The binder covers a stretch of loops and strands on a glyoxalase/fosfomycin resistance/dioxygenase domain-containing protein. This surface includes a methionine-rich patch, a tryptophan, tyrosines, a glutamate and several asparagines.

The target sequence is: MKNAVNWFEIPATNYERAKKFYGTMLGIAITDMHMPNVKYGMFPYDNDNNGVGGGIVEMEGAKPSANGITLYLNAGNDLNDPLGRVESAGGKILMPKTDIGENGYMAQLMDTEGNRIALHSWN

The starting design, an 85-residue helical minibinder, is: SSFLNTPAELEQLRRRIPLVRKMAEIQKVPEAELQRMIEALRTQPAAFHLMGYFLPAYEKEGAGDPEYAREIARQGIEVLRKLLQ

Backbone model:
Amino acid sequence: MKNAVNWFEIPATNYERAKKFYGTMLGIAITDMHMPNVKYGMFPYDNDNNGVGGGIVEMEGAKPSANGITLYLNAGNDLNDPLGRVESAGGKILMPKTDIGENGYMAQLMDTEGNRIALHSWN
Amino acid sequence: SSFLNTPAELEQLRRRIPLVRKMAEIQKVPEAELQRMIEALRTQPAAFHLMGYFLPAYEKEGAGDPEYAREIARQGIEVLRKLLQ
Repeated sequence: MKNAVNWFEIPATNYERAKKFYGTMLGIAITDMHMPNVKYGMFPYDNDNNGVGGGIVEMEGAKPSANGITLYLNAGNDLNDPLGRVESAGGKILMPKTDIGENGYMAQLMDTEGNRIALHSWN
Repeated sequence: SSFLNTPAELEQLRRRIPLVRKMAEIQKVPEAELQRMIEALRTQPAAFHLMGYFLPAYEKEGAGDPEYAREIARQGIEVLRKLLQ
């Protein structure tokens, strides 16, 4: 087992709002994947080098929560870059950039959908 | 890829291959491209997982409605083409 996660999905009650939030916050292009009864957007990932990807999903039964699993998104070189866009993109900062010692840095936020999300970077 | 390891996952692969073949037939996908799509089911987690969303619609909602089945196939092939870029 190379990765503990094969694929992740972030639930949304408003797909377009969530797509805009994550695209703006992370500075990435979220790709629409139109499917029956599902609004879906795919994060870019490096499949060729065992990268883990995922999506934003709006469908029946996909319910945002602040009390579930904490997903640690790859924030690139310095998580302050995406974190600094959280509030202007419509989210809320819950924990600012925090030094976690030999494991780098983390922060926590609430997205536009009500999910509690973490960011991680090594700088 | 080794991400499909359990009997249940291999059974789900066996359901998704015929689905992709049927969608490709409807959309007249060239054989070489179809083989790359089928290989992606084994090697790309996105292809495997996203095709799962098409199984209920194709098997249950598309039965007896050729125009709906064609639209489902168009959407499924579009997803696979995006993943193969």

All structures and binding changes here are computed, and none has been checked by experiment. Each candidate is made from the baseline, the best design so far, and compared with it.

L50S with Q75N: good idea or bad idea for binding? Bad idea; predicted binding drops. In helix 3, Leu50 rests against the target's Met33, Met35 and Tyr40, while serine reaches only Met35. New hydrogen bonds, from Asn75 in helix 4 to the target's His34 backbone and from the binder's Phe3 backbone to target Asn6, apparently cannot compensate.

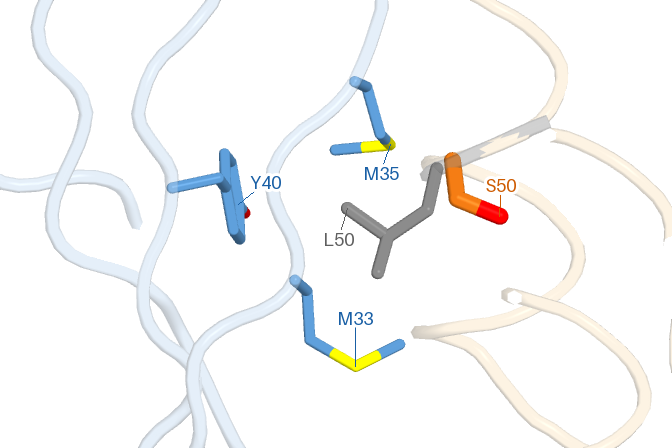
L50S, with the old side chain in gray, the new in orange, and target Met33, Met35 and Tyr40 in blue. Throughout, dashed lines are the polar contacts of just the one model drawn; the discussion ignores those that don't recur across predictions.

Do Y53W and L83F make this a weaker binder? Yes, far weaker in the prediction. Tyr53 in helix 3 hydrogen-bonds to target Glu9 amid Met35, Val38, Tyr40 and Met59, while Leu83 in helix 4 meets target Met33 and Met42. The candidate cannot be placed reliably, perhaps because one or both larger side chains fit poorly.

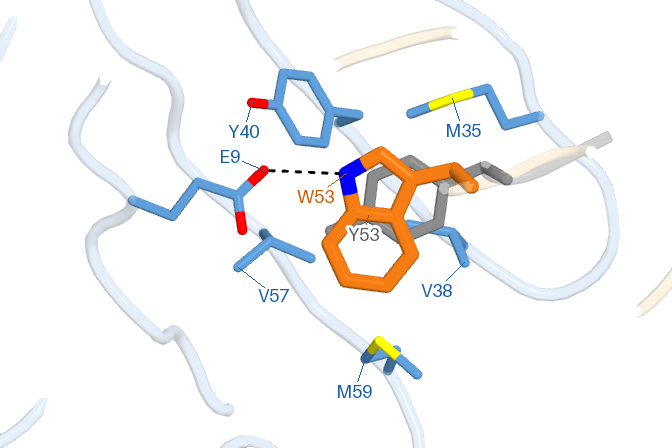
Y53W among target Glu9, Met35, Val38, Tyr40 and Met59.

Do P18A and Q44N do anything to binding at all? Not really; they are computed to be neutral. Position 18 in helix 1 has no lasting target contact. The binder's loop residue Asn44 gains a hydrogen bond to target Tyr45, but its neighbor Thr43 loses one to target Asn47, plausibly an even trade.

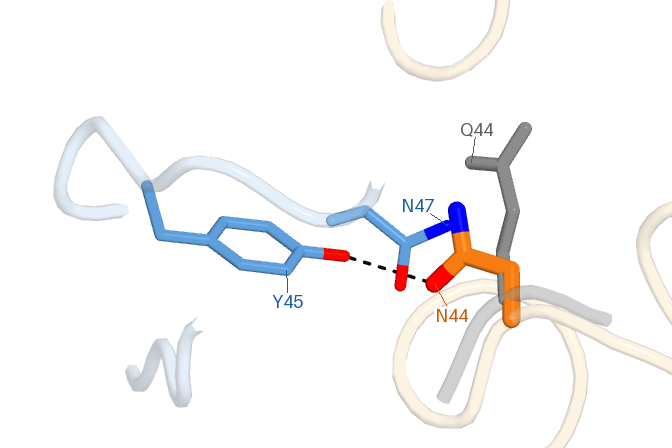
Q44N beside target Tyr45 and Asn47.

Were the binder to carry I72K, how would it fare? Likely far worse than the baseline. Ile72 in helix 4 leans on target Pro36, and with lysine no dependable bound arrangement emerges. A charge probably suits this nonpolar contact poorly.

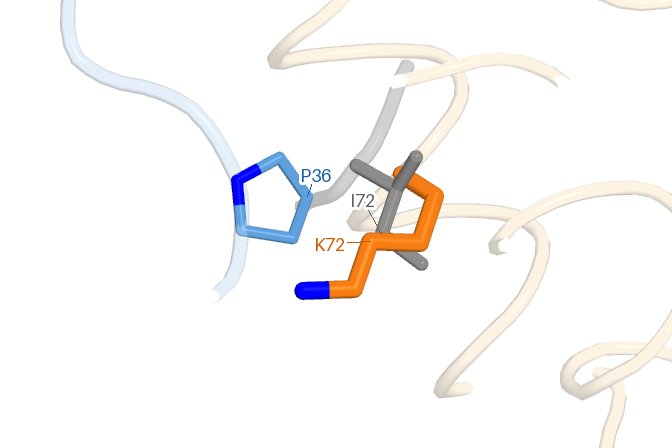
I72K beside target Pro36.

Does K82R give better affinity than the baseline has? No, predicted affinity is about equal. In helix 4, either long, positive side chain hydrogen-bonds to the target's Asp32 backbone and lies against its Met33.

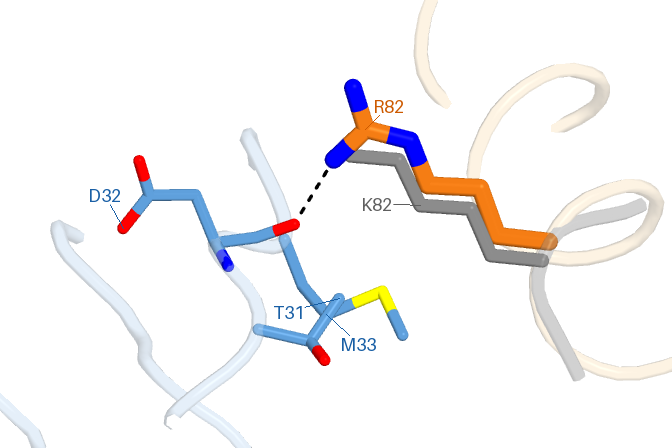
K82R near target Thr31, Asp32 and Met33.

Is H49F a good idea or a bad one? A good one: modelled affinity rises, and this becomes the baseline. His49 in helix 3 touches target Trp7; phenylalanine keeps that contact and adds Asn6. The binder's Pro45 and Leu50 also settle against Trp7, and Pro45 against target Tyr45. A less polar ring seems a better partner for tryptophan.

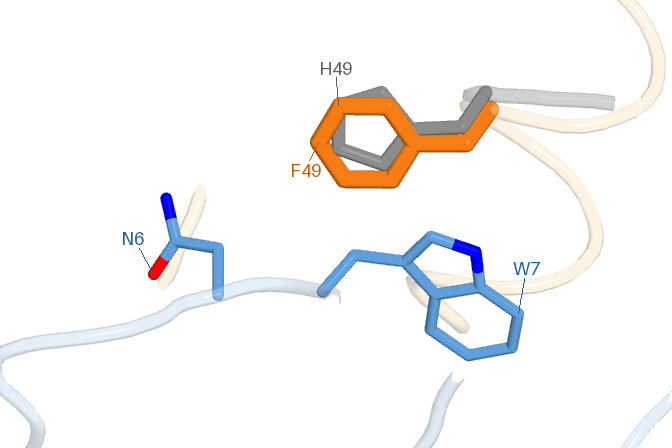
H49F beside target Asn6 and Trp7.

Does V79A weaken the binder? Yes, by prediction it does. Val79 in helix 4 presses on target Met33, which alanine scarcely reaches, and the binder's Leu50 loses target Trp7. The smaller side chain probably leaves a gap.

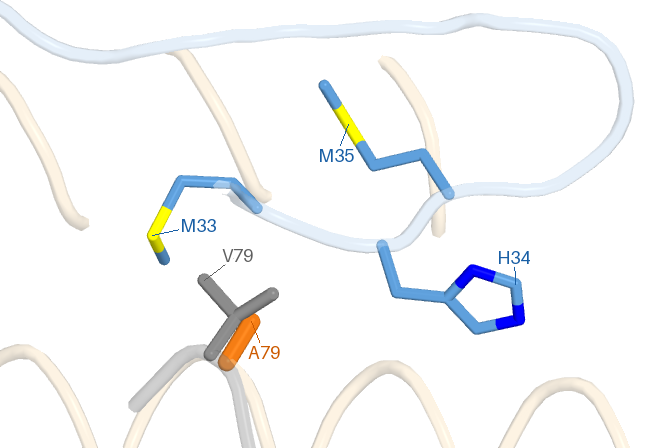
V79A near target Met33, His34 and Met35.

Does F3Y change binding at all? Not really; the expected effect is neutral. With or without the hydroxyl, this binder loop residue only grazes target Asn6.

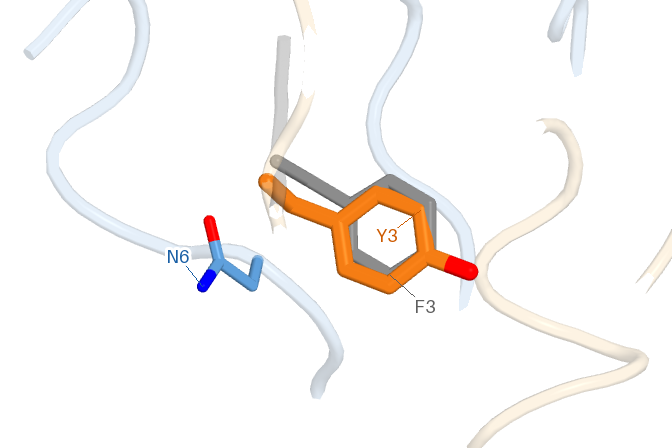
F3Y near target Asn6.

How would a binder carrying E9K and L50N fare? Likely far worse than the baseline. The binder's position 9, in helix 1, only brushes target Asn6 either way. Asn50 keeps target Met35 but gives up Trp7, Met33 and Tyr40, and the binder's Phe49 loses Asn6. A polar residue at 50 is again the suspect, though it is not tested alone.

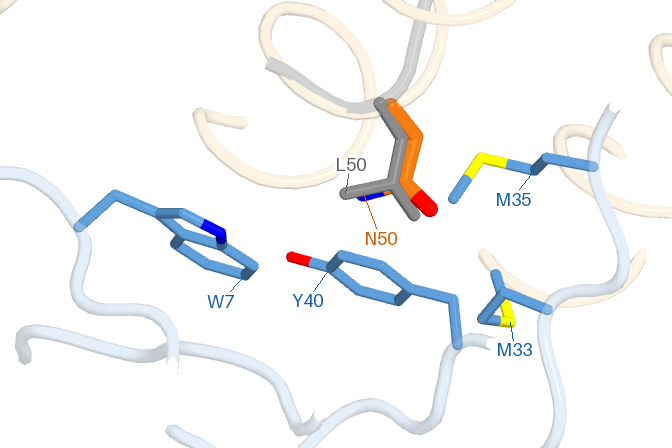
L50N among target Trp7, Met33, Met35 and Tyr40.

Does V79Y improve on the baseline's affinity? No, computed affinity is much poorer. Tyrosine still meets target Met33, but the binder's Leu50 and Leu83 lose that methionine, and its Pro45 loses target Tyr45. Together with the alanine result, this suggests a space sized for something like valine.

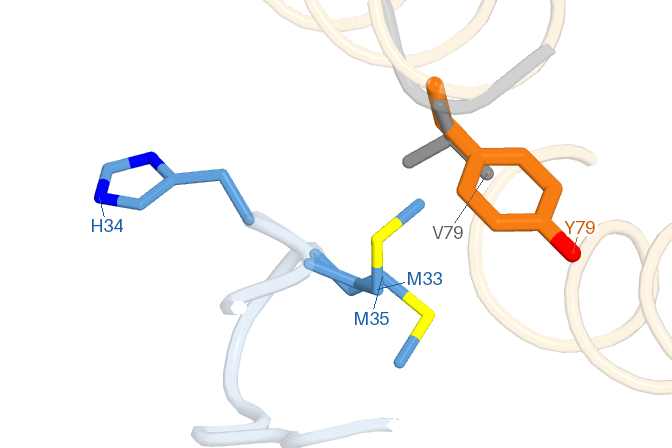
V79Y near target Met33, His34 and Met35.

Y53E plus Q75E: good idea or bad? Bad; predicted binding falls sharply, leaving no trustworthy model of the complex. Gln75 only skims the target's His34 to Pro36, whereas replacing Tyr53 removes a well-surrounded ring and may set a negative charge against target Glu9.

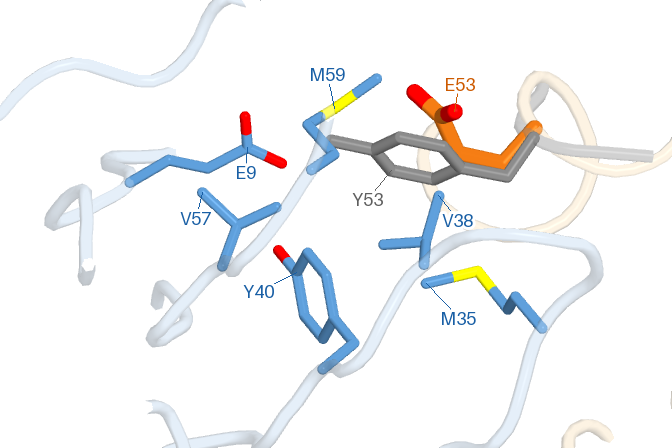
Y53E among target Glu9, Met35, Val38, Tyr40 and Met59.

Do L50I and Y53F make a weaker binder? Yes, a much weaker one is predicted, and its placement is uncertain. Phenylalanine lacks the hydroxyl that bonds to target Glu9, and isoleucine branches differently where leucine meets target Trp7, Met33, Met35 and Tyr40. Either mutation could be responsible.

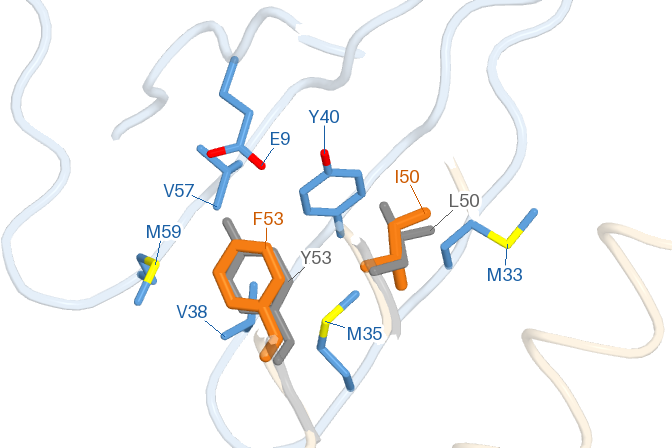
Y53F and L50I with target Glu9, Met33, Met35 and Tyr40.

Do P45R and Q75M have any effect on binding? Yes, they strengthen it in the model, and both join the baseline. Early in helix 3, Arg45 retains proline's contacts with target Trp7 and Tyr45 and adds Val52. It hydrogen-bonds to the target's Asn50 and the backbones of Asn6 and Gly51, while its own backbone bonds to Tyr45 and Asn47. Met75 nestles against target Met35 and Pro36, which glutamine hardly touches. Both mutations may contribute.

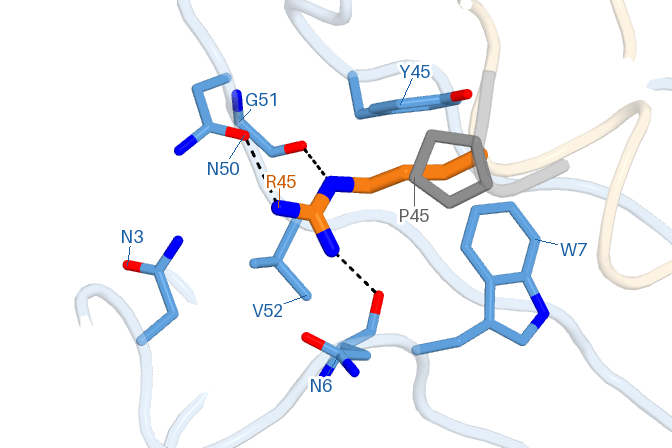
P45R among target Asn6, Trp7, Tyr45, Asn50, Gly51 and Val52.

Were the binder to carry A46D and Y53F, how would it compare? Likely far worse than the baseline. In helix 3, Asp46 keeps alanine's contacts with target Trp7 and Tyr45, adding Met42 and another hydrogen bond to Tyr45. Phe53 keeps its nonpolar neighbors but loses target Glu9, and the binder's Leu50 loses Trp7. The missing hydroxyl, a partly buried aspartate, or both may be costly.

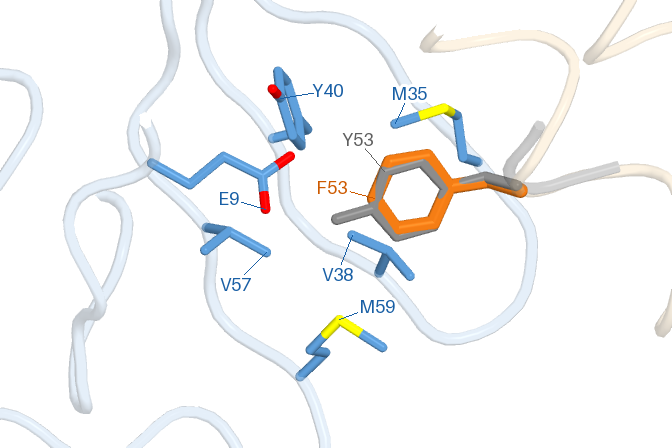
Y53F among target Glu9, Met35, Val38, Tyr40 and Met59.

Do F49W and M75Y give better affinity than the baseline has? No, poorer affinity is expected. Trp49 keeps target Trp7 and trades Asn6 for a hydrogen bond to Glu9, while Tyr75 adds target His34. However, the binder's Leu50 loses target Trp7 and Met35, and its Tyr53 loses target Val38, suggesting that the added bulk disturbs the central packing.

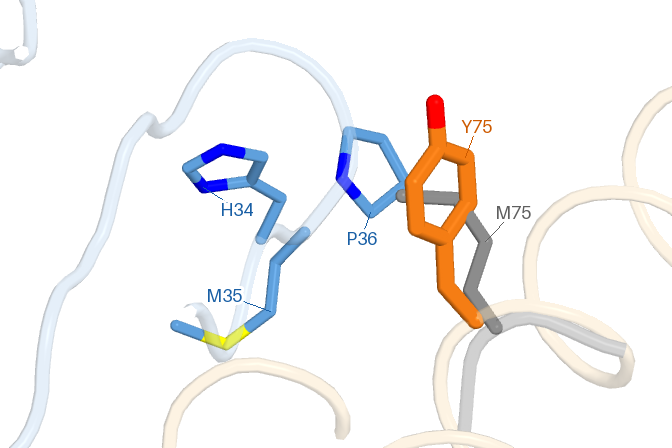
M75Y beside target His34, Met35 and Pro36.

Is N5S with G52R a good idea or a bad one? A good one; predicted affinity rises, and both mutations enter the baseline. The binder's loop position 5 makes no stable target contact before or after. Neither does Gly52 in helix 3, but arginine there forms a salt bridge with target Glu9. That is the likelier source of the gain, which comes even though the binder's Leu50 loses target Trp7.

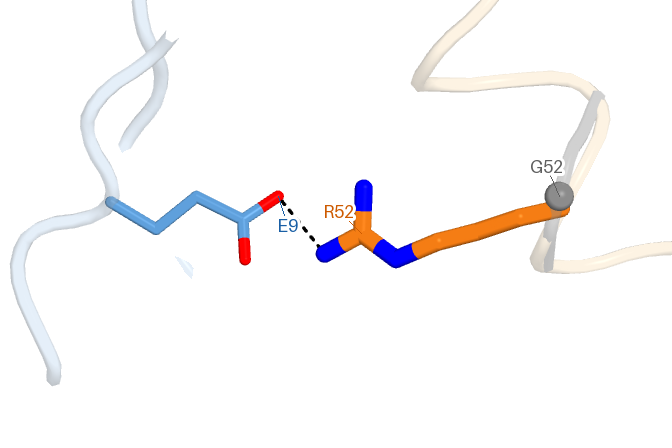
G52R beside target Glu9.

Do I26E and Q44N weaken the binder? Yes, according to the prediction. Asn44 keeps glutamine's contact with target Asn47 and adds a hydrogen bond to target Tyr45, while position 26 in helix 1 has no persistent target contact either way. The contacts do not explain the loss.

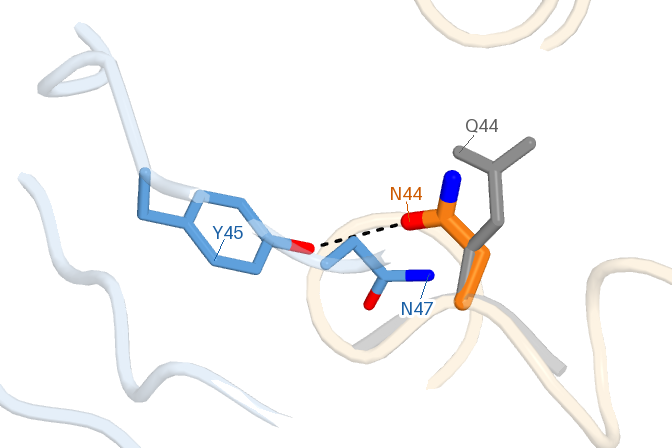
Q44N near target Tyr45 and Asn47.

Do Q44N and Y68R do anything to binding? Not really; computed binding holds steady and the baseline stays. Asn44 again bonds to target Tyr45. In helix 4, Arg68 grazes target Pro36, as tyrosine does, and also Asn37. The binder's Ala57 takes over from its Ile72 against Pro36, and its Glu61 hydrogen-bonds to Asn37, with no apparent net benefit.

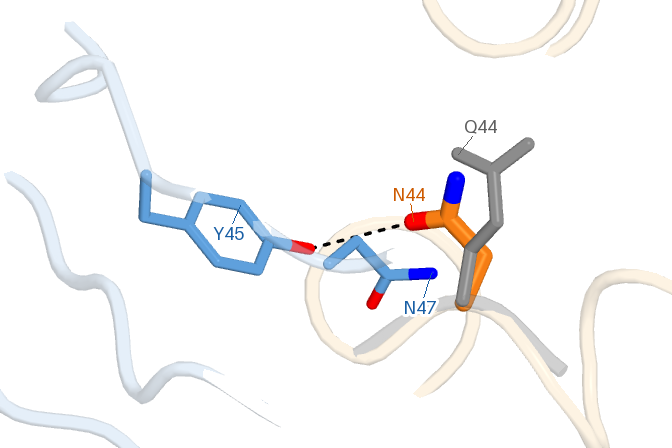
Q44N with target Tyr45 and Asn47.

The best design overall carries N5S, P45R, H49F, G52R and Q75M. It is predicted to bind far better than the start, with a confidently modelled interface.

Its sequence is: SSFLSTPAELEQLRRRIPLVRKMAEIQKVPEAELQRMIEALRTQRAAFFLMRYFLPAYEKEGAGDPEYAREIARMGIEVLRKLLQ

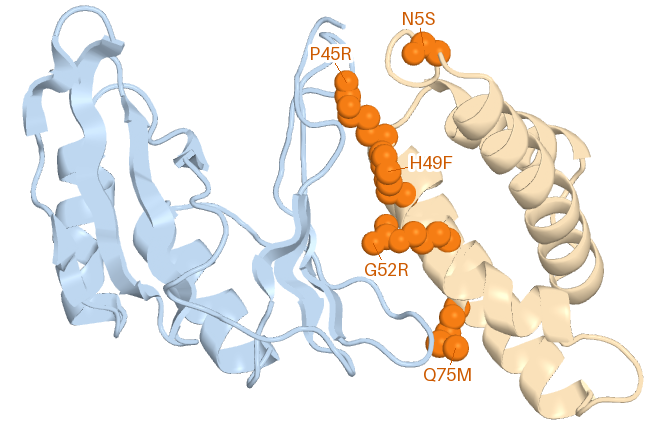
The final complex, with the target in pale blue, the binder in pale orange, and side chains that differ from the start as orange spheres.

For this target, the predictions favor a closely fitted nonpolar center on binder helices 3 and 4. The binder's Leu50, Phe54, Ile72, Met75, Val79 and Leu83 cover the target's Met33, Met35 and Pro36, while its Phe49 and small Ala46 meet target Trp7. Binder position 53 does best as tyrosine, which offers both a ring for packing and a hydroxyl for target Glu9.

Around that center, the predictions favor long, positive binder side chains with specific target partners: Arg45 for Asn50 and nearby backbone groups, Arg52 for Glu9, and lysine or arginine at 82 for the Asp32 backbone. Arg45, Arg52 and Met75 each arrive in a double mutant, so their individual benefits are inferred.

The predictions argue against lysine at binder position 72 and against much smaller or larger residues at 79. With less certainty, because the mutations come in pairs, they also discourage polar residues at 50, replacing Tyr53, and bulkier rings at 49 and 75. Extra hydrogen bonds do not appear to repay the loss of central packing.